User: The target is the proteinase inhibitor I42 chagasin domain-containing protein from Clostridium felsineum.

Target sequence: MNSKDYGILLITTGINKIKLGEEVWIILDGNPSTGYNWKLDFEDSGIYRVQESFFLPSRTESVGTKGKAIWILKATDKGETVVSLNYARSFDKKPIKNVAYSIVVE

Starting binder, a nanobody, numbered sequentially along its chain: QVQLQESGGGLVQAGGSLRLSCAASGSTISGKVAGWYRQAPGKEREFVAAIYKERLPIYADSVKGRFTISRDNAKNTVYLQMNSLKPEDTAVYYCAVHDVKDTYYGYWGQGTQVTVSS

The predicted pose of the binder on its target:
Amino acid sequence: MNSKDYGILLITTGINKIKLGEEVWIILDGNPSTGYNWKLDFEDSGIYRVQESFFLPSRTESVGTKGKAIWILKATDKGETVVSLNYARSFDKKPIKNVAYSIVVE
Amino acid sequence: QVQLQESGGGLVQAGGSLRLSCAASGSTISGKVAGWYRQAPGKEREFVAAIYKERLPIYADSVKGRFTISRDNAKNTVYLQMNSLKPEDTAVYYCAVHDVKDTYYGYWGQGTQVTVSS
């Protein structure tokens, strides 16, 4: 019995409890025209797998392309892991932002 | 090229409801990400809701349980049902359609004003 009417957005302020086979979303602010992009550390961790990723640009940006970077993950195996993302330029290994989501697949 | 036309905005009392429509032409919205955004004066445009393929729709926390996004592929139209409206929902509402293969561009409507009076 599934009572959800909307998709699950991961939160940074606690443990995200996910059922095996569920899809979840990450939405992060980004501006790839600055050369900075979000990079997710592992596309297949053995516990989750990235199903899709894409960028939704904002119409209000007159210079550069602000918008939302989006990932859709699927819980593929039971366990605990962290989904880690870094905001960095491709030639610079030092990120200016990091976001992490704790997940438990049950 | 996709062209988008929003309608259904207006003035409504707090607690009221409105239904926004976004009619698309020039290409099908099926298989694309369709969504609603809003912009209040002096603020950045913010995400409201999105619908993509057969996935469950996603919503900003501020509208969960009050707003419902839907689409009718036969009419090539996206809807936003807005219930229990608050003065904080006052904004210009924009619909947007994005083919995930187009990295830098989405299609946007001109916006429709929603004003919620207390």
């Amino acid at each position: 019995m599934n009572s959800k009417d909307y998709g699950i957005l991961l939160i940074t302020t606690g443990i995200n409890k996910i059922k095996l086979g569920e899809e979840v979303w990450i939405i992060l602010d980004g501006n790839p025209s600055t050369g900075y992009n979000w990079k997710l550390d592992f596309e297949d961790s053995g516990i989750y797998r990235v199903q899709e990723s894409f960028f939704l640009p904002s119409r209000t940006e007159s210079v550069g392309t602000k918008g939302k970077a989006i990932w859709i993950l699927k819980a593929t195996d039971k366990g605990e892991t962290v989904v880690s993302l870094n905001y960095a330029r491709s030639f610079d290994k030092k990120p200016i932002k990091n976001v992490a989501y704790s997940i438990v697949v049950e | 090229q996709v062209q988008l036309q929003e309608s259904g905005g207006g003035l409504v009392q707090a607690g009221g409801s409105l239904r926004l429509s976004c009619a698309a032409s020039g290409s099908t919205i099926s298989g694309k990400v369709a969504g609603w955004y809003r912009q209040a004066p002096g603020k950045e445009r913010e995400f409201v809701a999105a619908i993509y393929k057969e996935r469950l729709p996603i919503y900003a926390d501020s509208v969960k349980g009050r707003f419902t996004i839907s689409r009718d592929n036969a009419k090539n139209t996206v809807y936003l049902q807005m219930n229990s409206l608050k003065p904080e929902d006052t904004a210009v509402y924009y619909c947007a359609v994005h083919d995930v293969k187009d990295t830098y561009y989405g299609y946007w409507g001109q916006g429709t004003q929603v004003t919620v009076s207390s």

Every structure and outcome discussed here is computed, not measured. The first variant carries I58→F in CDR2 and G106→K in CDR3. How does it fare?

Reply: The pair is expected to hurt badly, so the starting design remains the best so far. In that design, I58 packs on the target's G7, W25 and I27, while G106 only grazes the target's P57. With both mutations, the prediction no longer settles on a way for the binder to sit. Phenylalanine may be too large for the space isoleucine fills, but lysine arrives with it, so the blame can't be assigned.

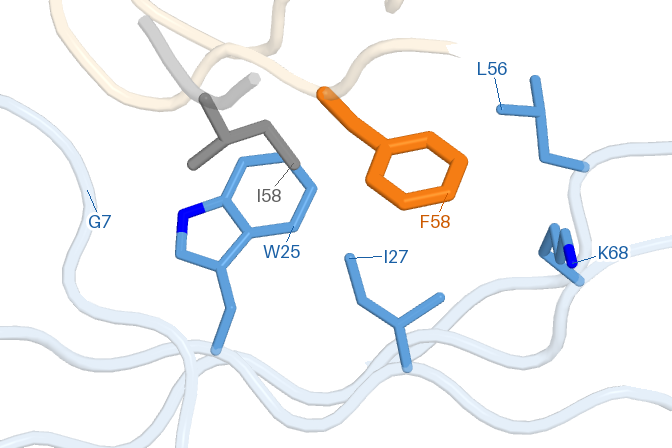
Close-up of I58→F near the target's G7, W25, I27, L56 and K68, with the old side chain gray, the new one orange and the target's residues blue. Here and below, any dashes link polar atoms that lie close in one sampled model; the text counts only contacts that most of the models share.

User: Next, T103→R and G106→D, both in CDR3 and both on the starting design. What happens?

Reply: This variant is computed to be unfavorable, and the starting design stays in place. R103 gains hydrogen bonds to the target's S53, where T103 had only a slight contact with F55. D106 has no lasting contact. The binder also shifts: its R55 no longer packs on the target's I72, and its L56 and Y59 come away from Y6. The new polar bonds probably don't repay that lost packing.

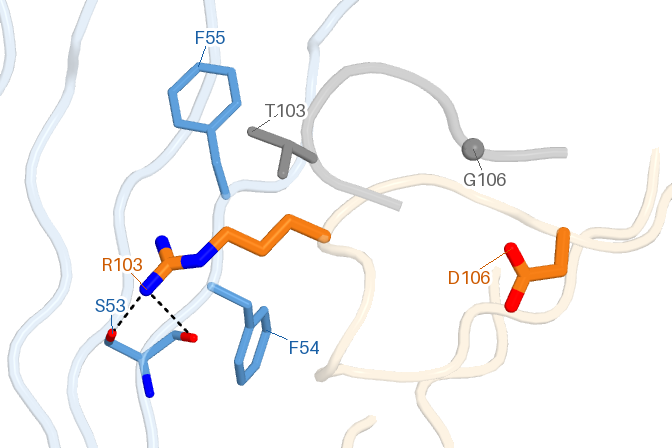
T103→R and G106→D, with the target's S53, F54 and F55.

User: What about H98→Q with D99→S, neighbors in CDR3?

Reply: The calculation favors this pair, and both mutations are carried forward in a new best design so far. H98 had hydrogen-bonded the backbone of the target's F55 and packed on L56 and P57; Q98 packs on F54 instead. Position 99 has no steady contact before or after. Elsewhere, the binder's Y37 gains hydrogen bonds to the backbones of the target's L56 and K68, while E44 loses its salt bridge with K66. Y37's new bonds may explain the gain, though neither mutation is tested alone.

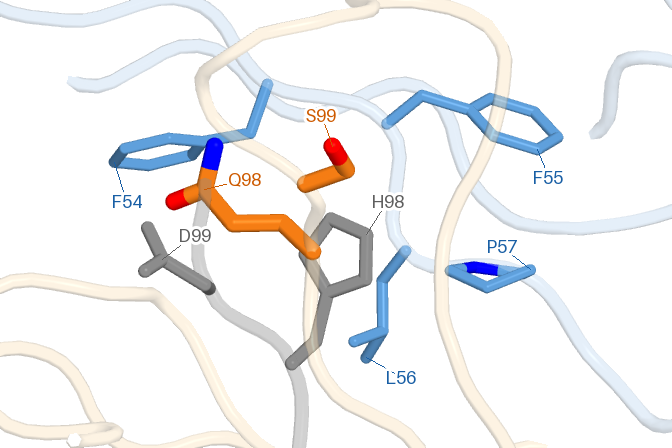
H98→Q and D99→S beside the target's F54, F55, L56 and P57.

User: On that design, L56→I in CDR2 is combined with G106→K. Does it help or hurt?

Reply: It is predicted to be very harmful, so the best design so far is unchanged. The binder's L56 packs on the target's Y6, and G106 makes only a faint contact with P57. In the variant, neither residue has a dependable predicted position. Isoleucine is as greasy as leucine, so lost hydrophobicity is an unlikely cause; the contacts don't show what is.

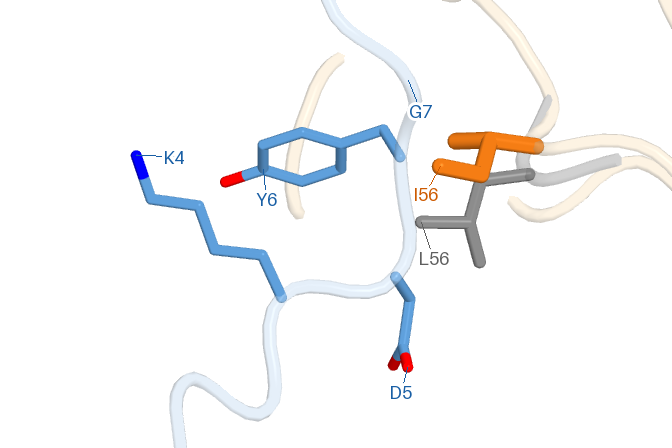
L56→I, with the variant laid onto the earlier design's pose, near the target's K4, D5, Y6 and G7.

User: Now P57→G in CDR2 with A96→G in CDR3. How does the pair do?

Reply: The calculation disfavors it, and neither glycine is kept. The backbone hydrogen bond between the binder's position 57 and the target's G7 survives. What goes is A96's packing on the target's L56, along with the binder's Y37 packing on K68 and R55 packing on E23. Glycine has no side chain to pack with, which fits the loss at 96, but the pair doesn't show which change costs more.

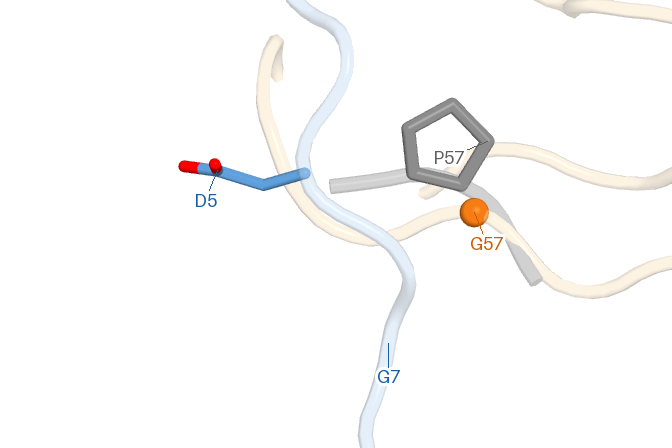
P57→G beside the target's D5 and G7.

User: And P57→T together with V100→P in CDR3?

Reply: This one is expected to hurt a great deal; the best design so far keeps P57 and V100. T57 loses the backbone hydrogen bond to the target's G7 and merely brushes D5 and Y6. Position 100 lacks steady contact either way. The binder moves, and Y37 gives up its hydrogen bond to K68's backbone. Losing proline's rigidity may disturb the loop, but the new proline at 100 could matter too.

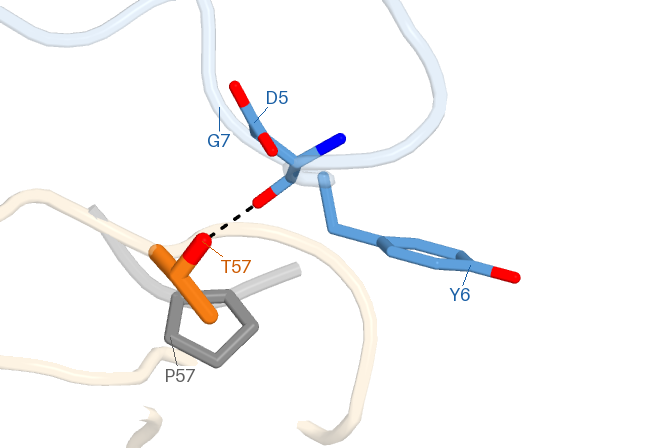
P57→T near the target's D5, Y6 and G7.

User: Turning to the tip of CDR3, what do T103→L and Y104→V do together?

Reply: They are computed to be strongly unfavorable, so both original residues stay. T103 lightly touches the target's F55, and Y104 packs on P32. The variant yields no trustworthy placement for either replacement. Valine lacks tyrosine's aromatic ring and may cover P32 less well, but with two changes at once that remains a guess.

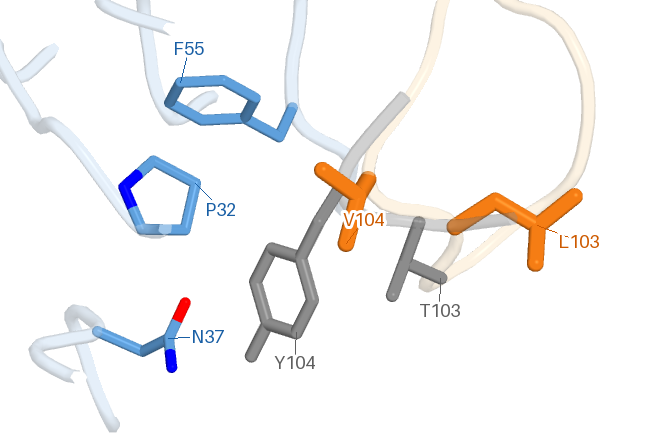
T103→L and Y104→V with the target's P32, N37 and F55.

User: What if P57→T is made by itself?

Reply: Alone, it is still predicted to be very harmful, and P57 stays. This variant isolates the mutation: threonine is enough to cause a large predicted loss. The backbone bond to the target's G7 disappears, the binder shifts, and Y37 loses contacts with S58 and K68. A new salt bridge from the binder's K53 to E23 doesn't make up for it. Proline's stiffness probably helps hold this loop in a suitable shape.

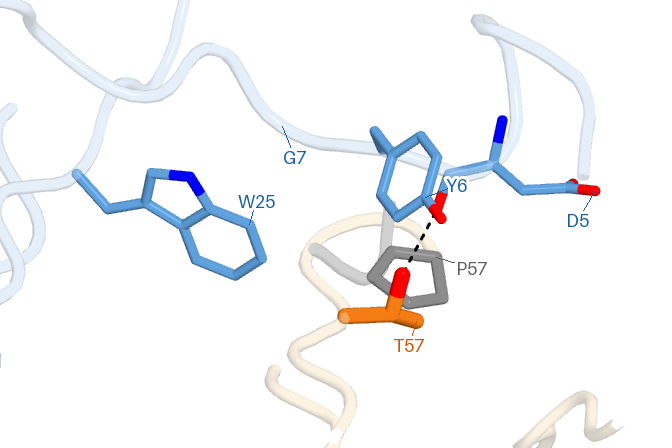
P57→T alone, with the target's D5, Y6, G7 and W25.

User: Can R55→Y, also in CDR2, change the picture when paired with P57→T?

Reply: No, the pair is heavily disfavored by the calculation, and the best design so far stands. R55 forms a salt bridge with the target's E23 and packs on I72; Y55 keeps only a hydrogen bond to E23. T57 again lacks the backbone bond to G7. Tyrosine has no positive charge to offer E23, but since P57→T does great predicted harm alone, the effect of R55→Y can't be separated.

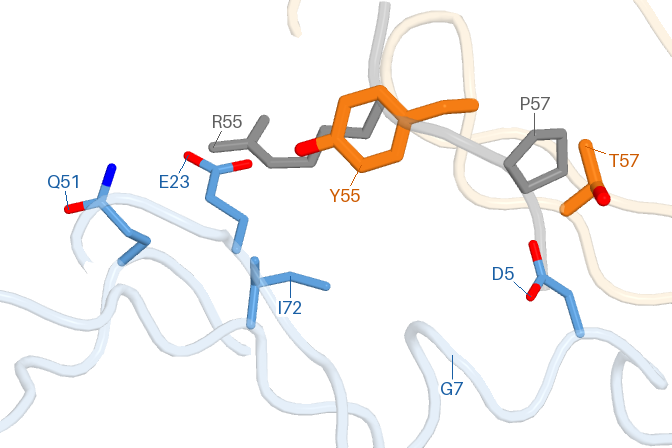
R55→Y and P57→T near the target's D5, G7, E23, Q51 and I72.

User: Next is a single mutation in CDR1, V33→A. What is its effect?

Reply: It is expected to help, and A33 joins the best design so far. Alanine still packs on the target's F54, as valine did. The binder's I58 gains packing on I8, while Y52 loses its packing on W25 and I72. A smaller side chain may sit more comfortably beside F54's bulky ring, but the contact changes alone don't account for the improvement.

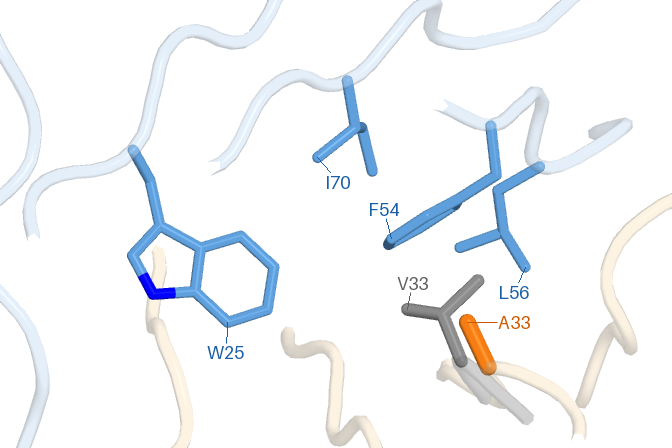
V33→A with the target's W25, F54, L56 and I70.

User: With A33 in place, how do Y104→R and Y105→H in CDR3 fare?

Reply: They are predicted to be harmless, with no real change either way, so the best design so far keeps both tyrosines. Y104 has only weak contact with the target's P32 and T65, and R104 still grazes T65. Position 105 has no steady contact in either version. Side chains this loosely engaged probably contribute little.

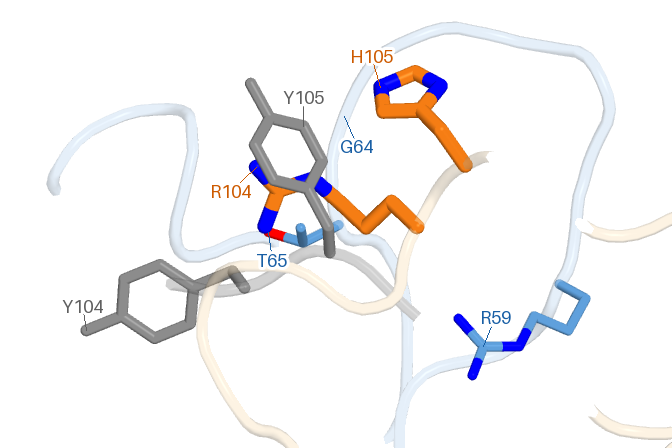
Y104→R and Y105→H, with the old binder laid onto the new pose, near the target's R59, G64 and T65.

User: What about A50→V in CDR2 with Y104→D?

Reply: The pair is computed to be favorable, and V50 and D104 are both carried forward. A50 packs on the target's W25; V50 keeps that contact and adds L56 and I70. D104 gives up the slight contacts Y104 had. Valine's larger greasy surface plausibly suits this hydrophobic patch, though no variant separates it from Y104→D.

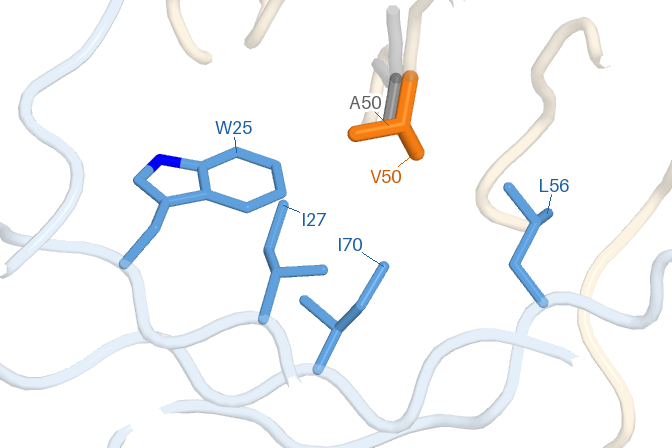
A50→V among the target's W25, I27, L56 and I70.

User: On this newer design, what do P57→L and S99→G do?

Reply: They are expected to hurt severely, and neither is kept. L57 packs on the target's S3 and K4 but loses the backbone bond to G7. S99 now shares a backbone hydrogen bond with F55 and packs on it; G99 hardly touches it. The binder's R55 also loses its salt bridge with E23. Two backbone anchors vanish together, which may explain the size of the drop.

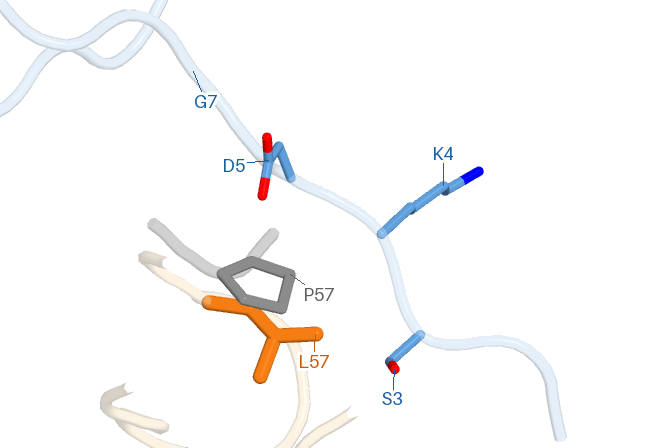
P57→L with the target's S3, K4, D5 and G7.

User: And L56→A combined with S99→I?

Reply: The calculation calls this one neutral, so the best design so far retains L56 and S99. A56 still packs on the target's Y6 but leaves K4. I99 keeps the backbone bond to F55, with its packing moved from F55 to P57. The binder's R55 adds a salt bridge with E52. Most of the anchoring survives, which fits an unchanged outcome.

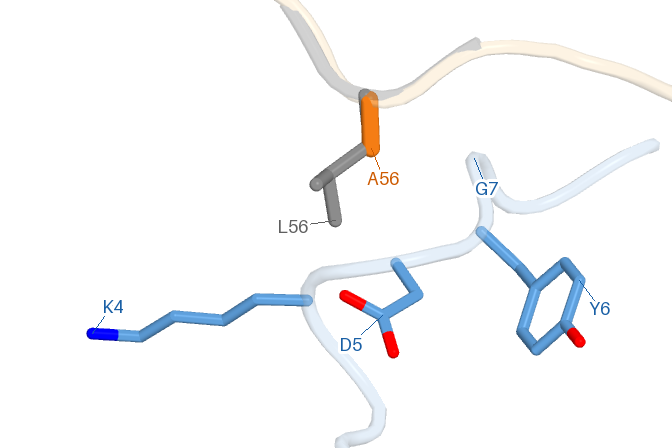
L56→A near the target's K4, D5, Y6 and G7.

User: Now G35→H in CDR1 with G106→M in CDR3?

Reply: That is predicted to be very harmful, and both glycines remain. G35 just reaches the target's L56, and G106 has no steady contact. With the mutations, the binder's placement becomes uncertain. Histidine and methionine are far bulkier than glycine, so crowding is a reasonable suspicion at either site.

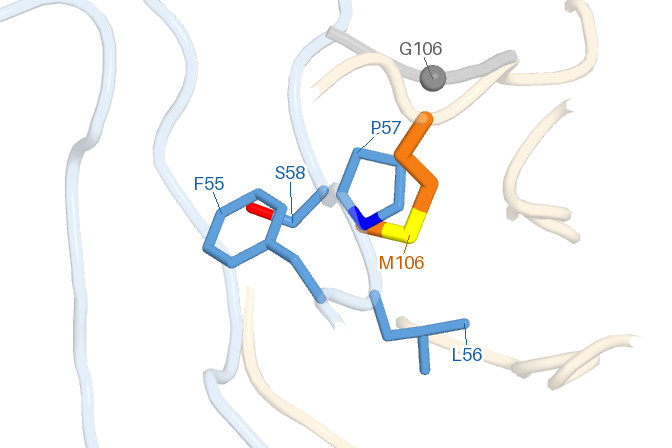
G106→M, with the variant laid onto the earlier design's pose, near the target's F55, L56, P57 and S58.

User: How about L56→S with P57→I, side by side in CDR2?

Reply: The pair is disfavored by the calculation and isn't adopted. S56 trades packing on the target's K4 and Y6 for a hydrogen bond to E23. I57 packs on Y6 and keeps the backbone bond to G7. Meanwhile, the binder's R55 loses both its salt bridge with E23 and its packing on I72. Losing that charge pairing may outweigh serine's new bond.

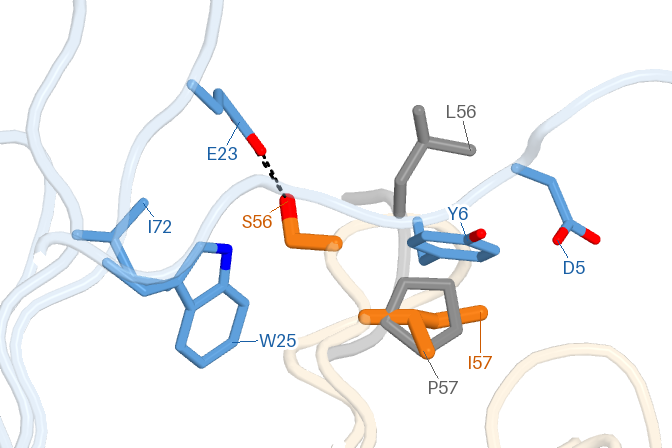
L56→S and P57→I, with the old binder laid onto the new pose, near the target's D5, Y6, E23, W25 and I72.

User: What follows from Y52→K and P57→F, again both in CDR2?

Reply: Together they are expected to hurt, so Y52 and P57 stay. Y52 hydrogen-bonds the target's E52 and packs on E52, F54 and I72. K52 forms a salt bridge with E52 but loses I72, and F57 lacks the backbone bond to G7. Lysine's charge suits E52, yet it has no aromatic ring to offer the greasy neighbors. Either mutation could be responsible.

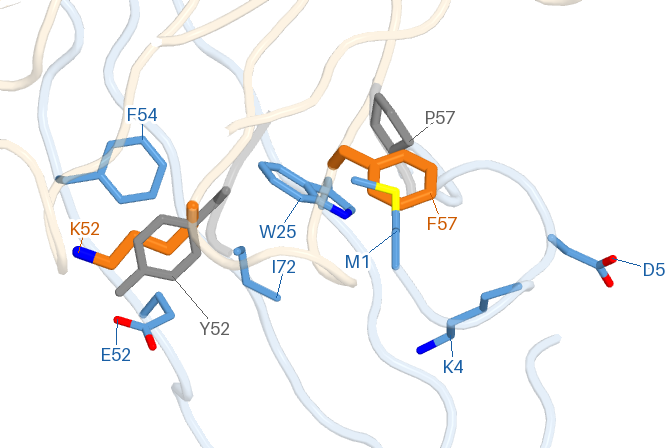
Y52→K and P57→F with the target's M1, K4, D5, W25, E52, F54 and I72.

User: And P57→I with G106→L?

Reply: This variant is computed to be strongly unfavorable, leaving the best design so far as it was. P57 has its backbone bond to the target's G7, and G106 has no steady contact. The variant gives no reliable pose, so its contacts can't explain the result, and the two mutations can't be told apart.

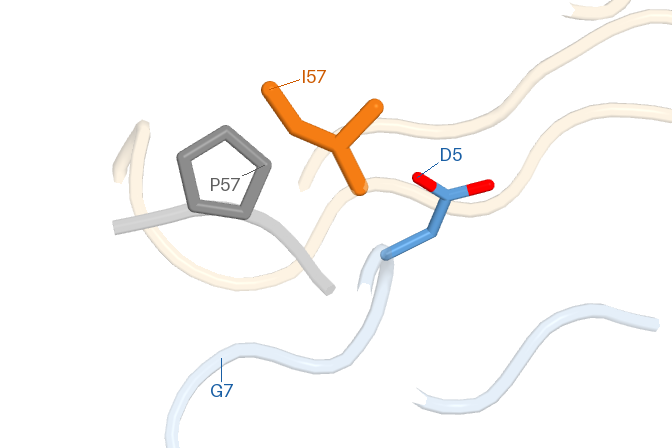
P57→I beside the target's D5 and G7.

User: Which design ends up best overall?

Reply: It is the one carrying V33→A, A50→V, H98→Q, D99→S and Y104→D, predicted to be far better than the starting design.

Final sequence: QVQLQESGGGLVQAGGSLRLSCAASGSTISGKAAGWYRQAPGKEREFVAVIYKERLPIYADSVKGRFTISRDNAKNTVYLQMNSLKPEDTAVYYCAVQSVKDTDYGYWGQGTQVTVSS

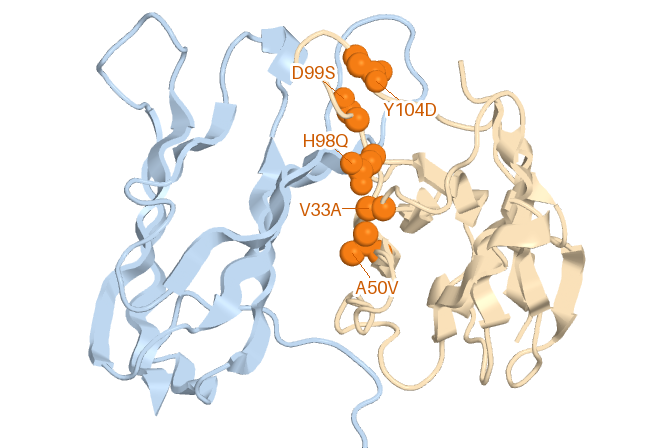
The whole final complex, target pale blue and binder pale orange, with the side chains that differ from the start as orange spheres.

User: So what does this target want from a binder?

Reply: The predictions favor a CDR2 that combines greasy packing, charge and a firm backbone anchor. P57 is the clearest position to leave alone: threonine alone is strongly disfavored, and every variant replacing this proline does worse. Keeping the bond to the target's G7 isn't enough, since the glycine variant and one isoleucine variant keep it and still lose.

Around it, I58 fills a hydrophobic site by W25 and I27, and V50 packs on W25, L56 and I70. R55 offers positive charge to E23, and Y52 pairs an aromatic ring with a hydrogen bond to E52. Replacing I58, R55 or Y52 appears only in losing pairs, so their individual importance is inferred. Binder position 56 looks more forgiving, as alanine is tolerated alongside S99→I.

Outside CDR2, a small residue at 33 is favored beside F54, the one gain seen from a single mutation. Y37, never mutated, hydrogen-bonds the backbones of L56 and K68. Q98 and S99 are favored as a pair, with S99 sharing a backbone bond with F55.

As for what to avoid, bulk at G35 and any of the tested replacements at G106 (K, D, M or L) are best treated with caution, though none is tested alone. Position 104 seems freer: arginine is harmless alongside Y105→H, and aspartate belongs to a favored pair, but valine appears in a losing one.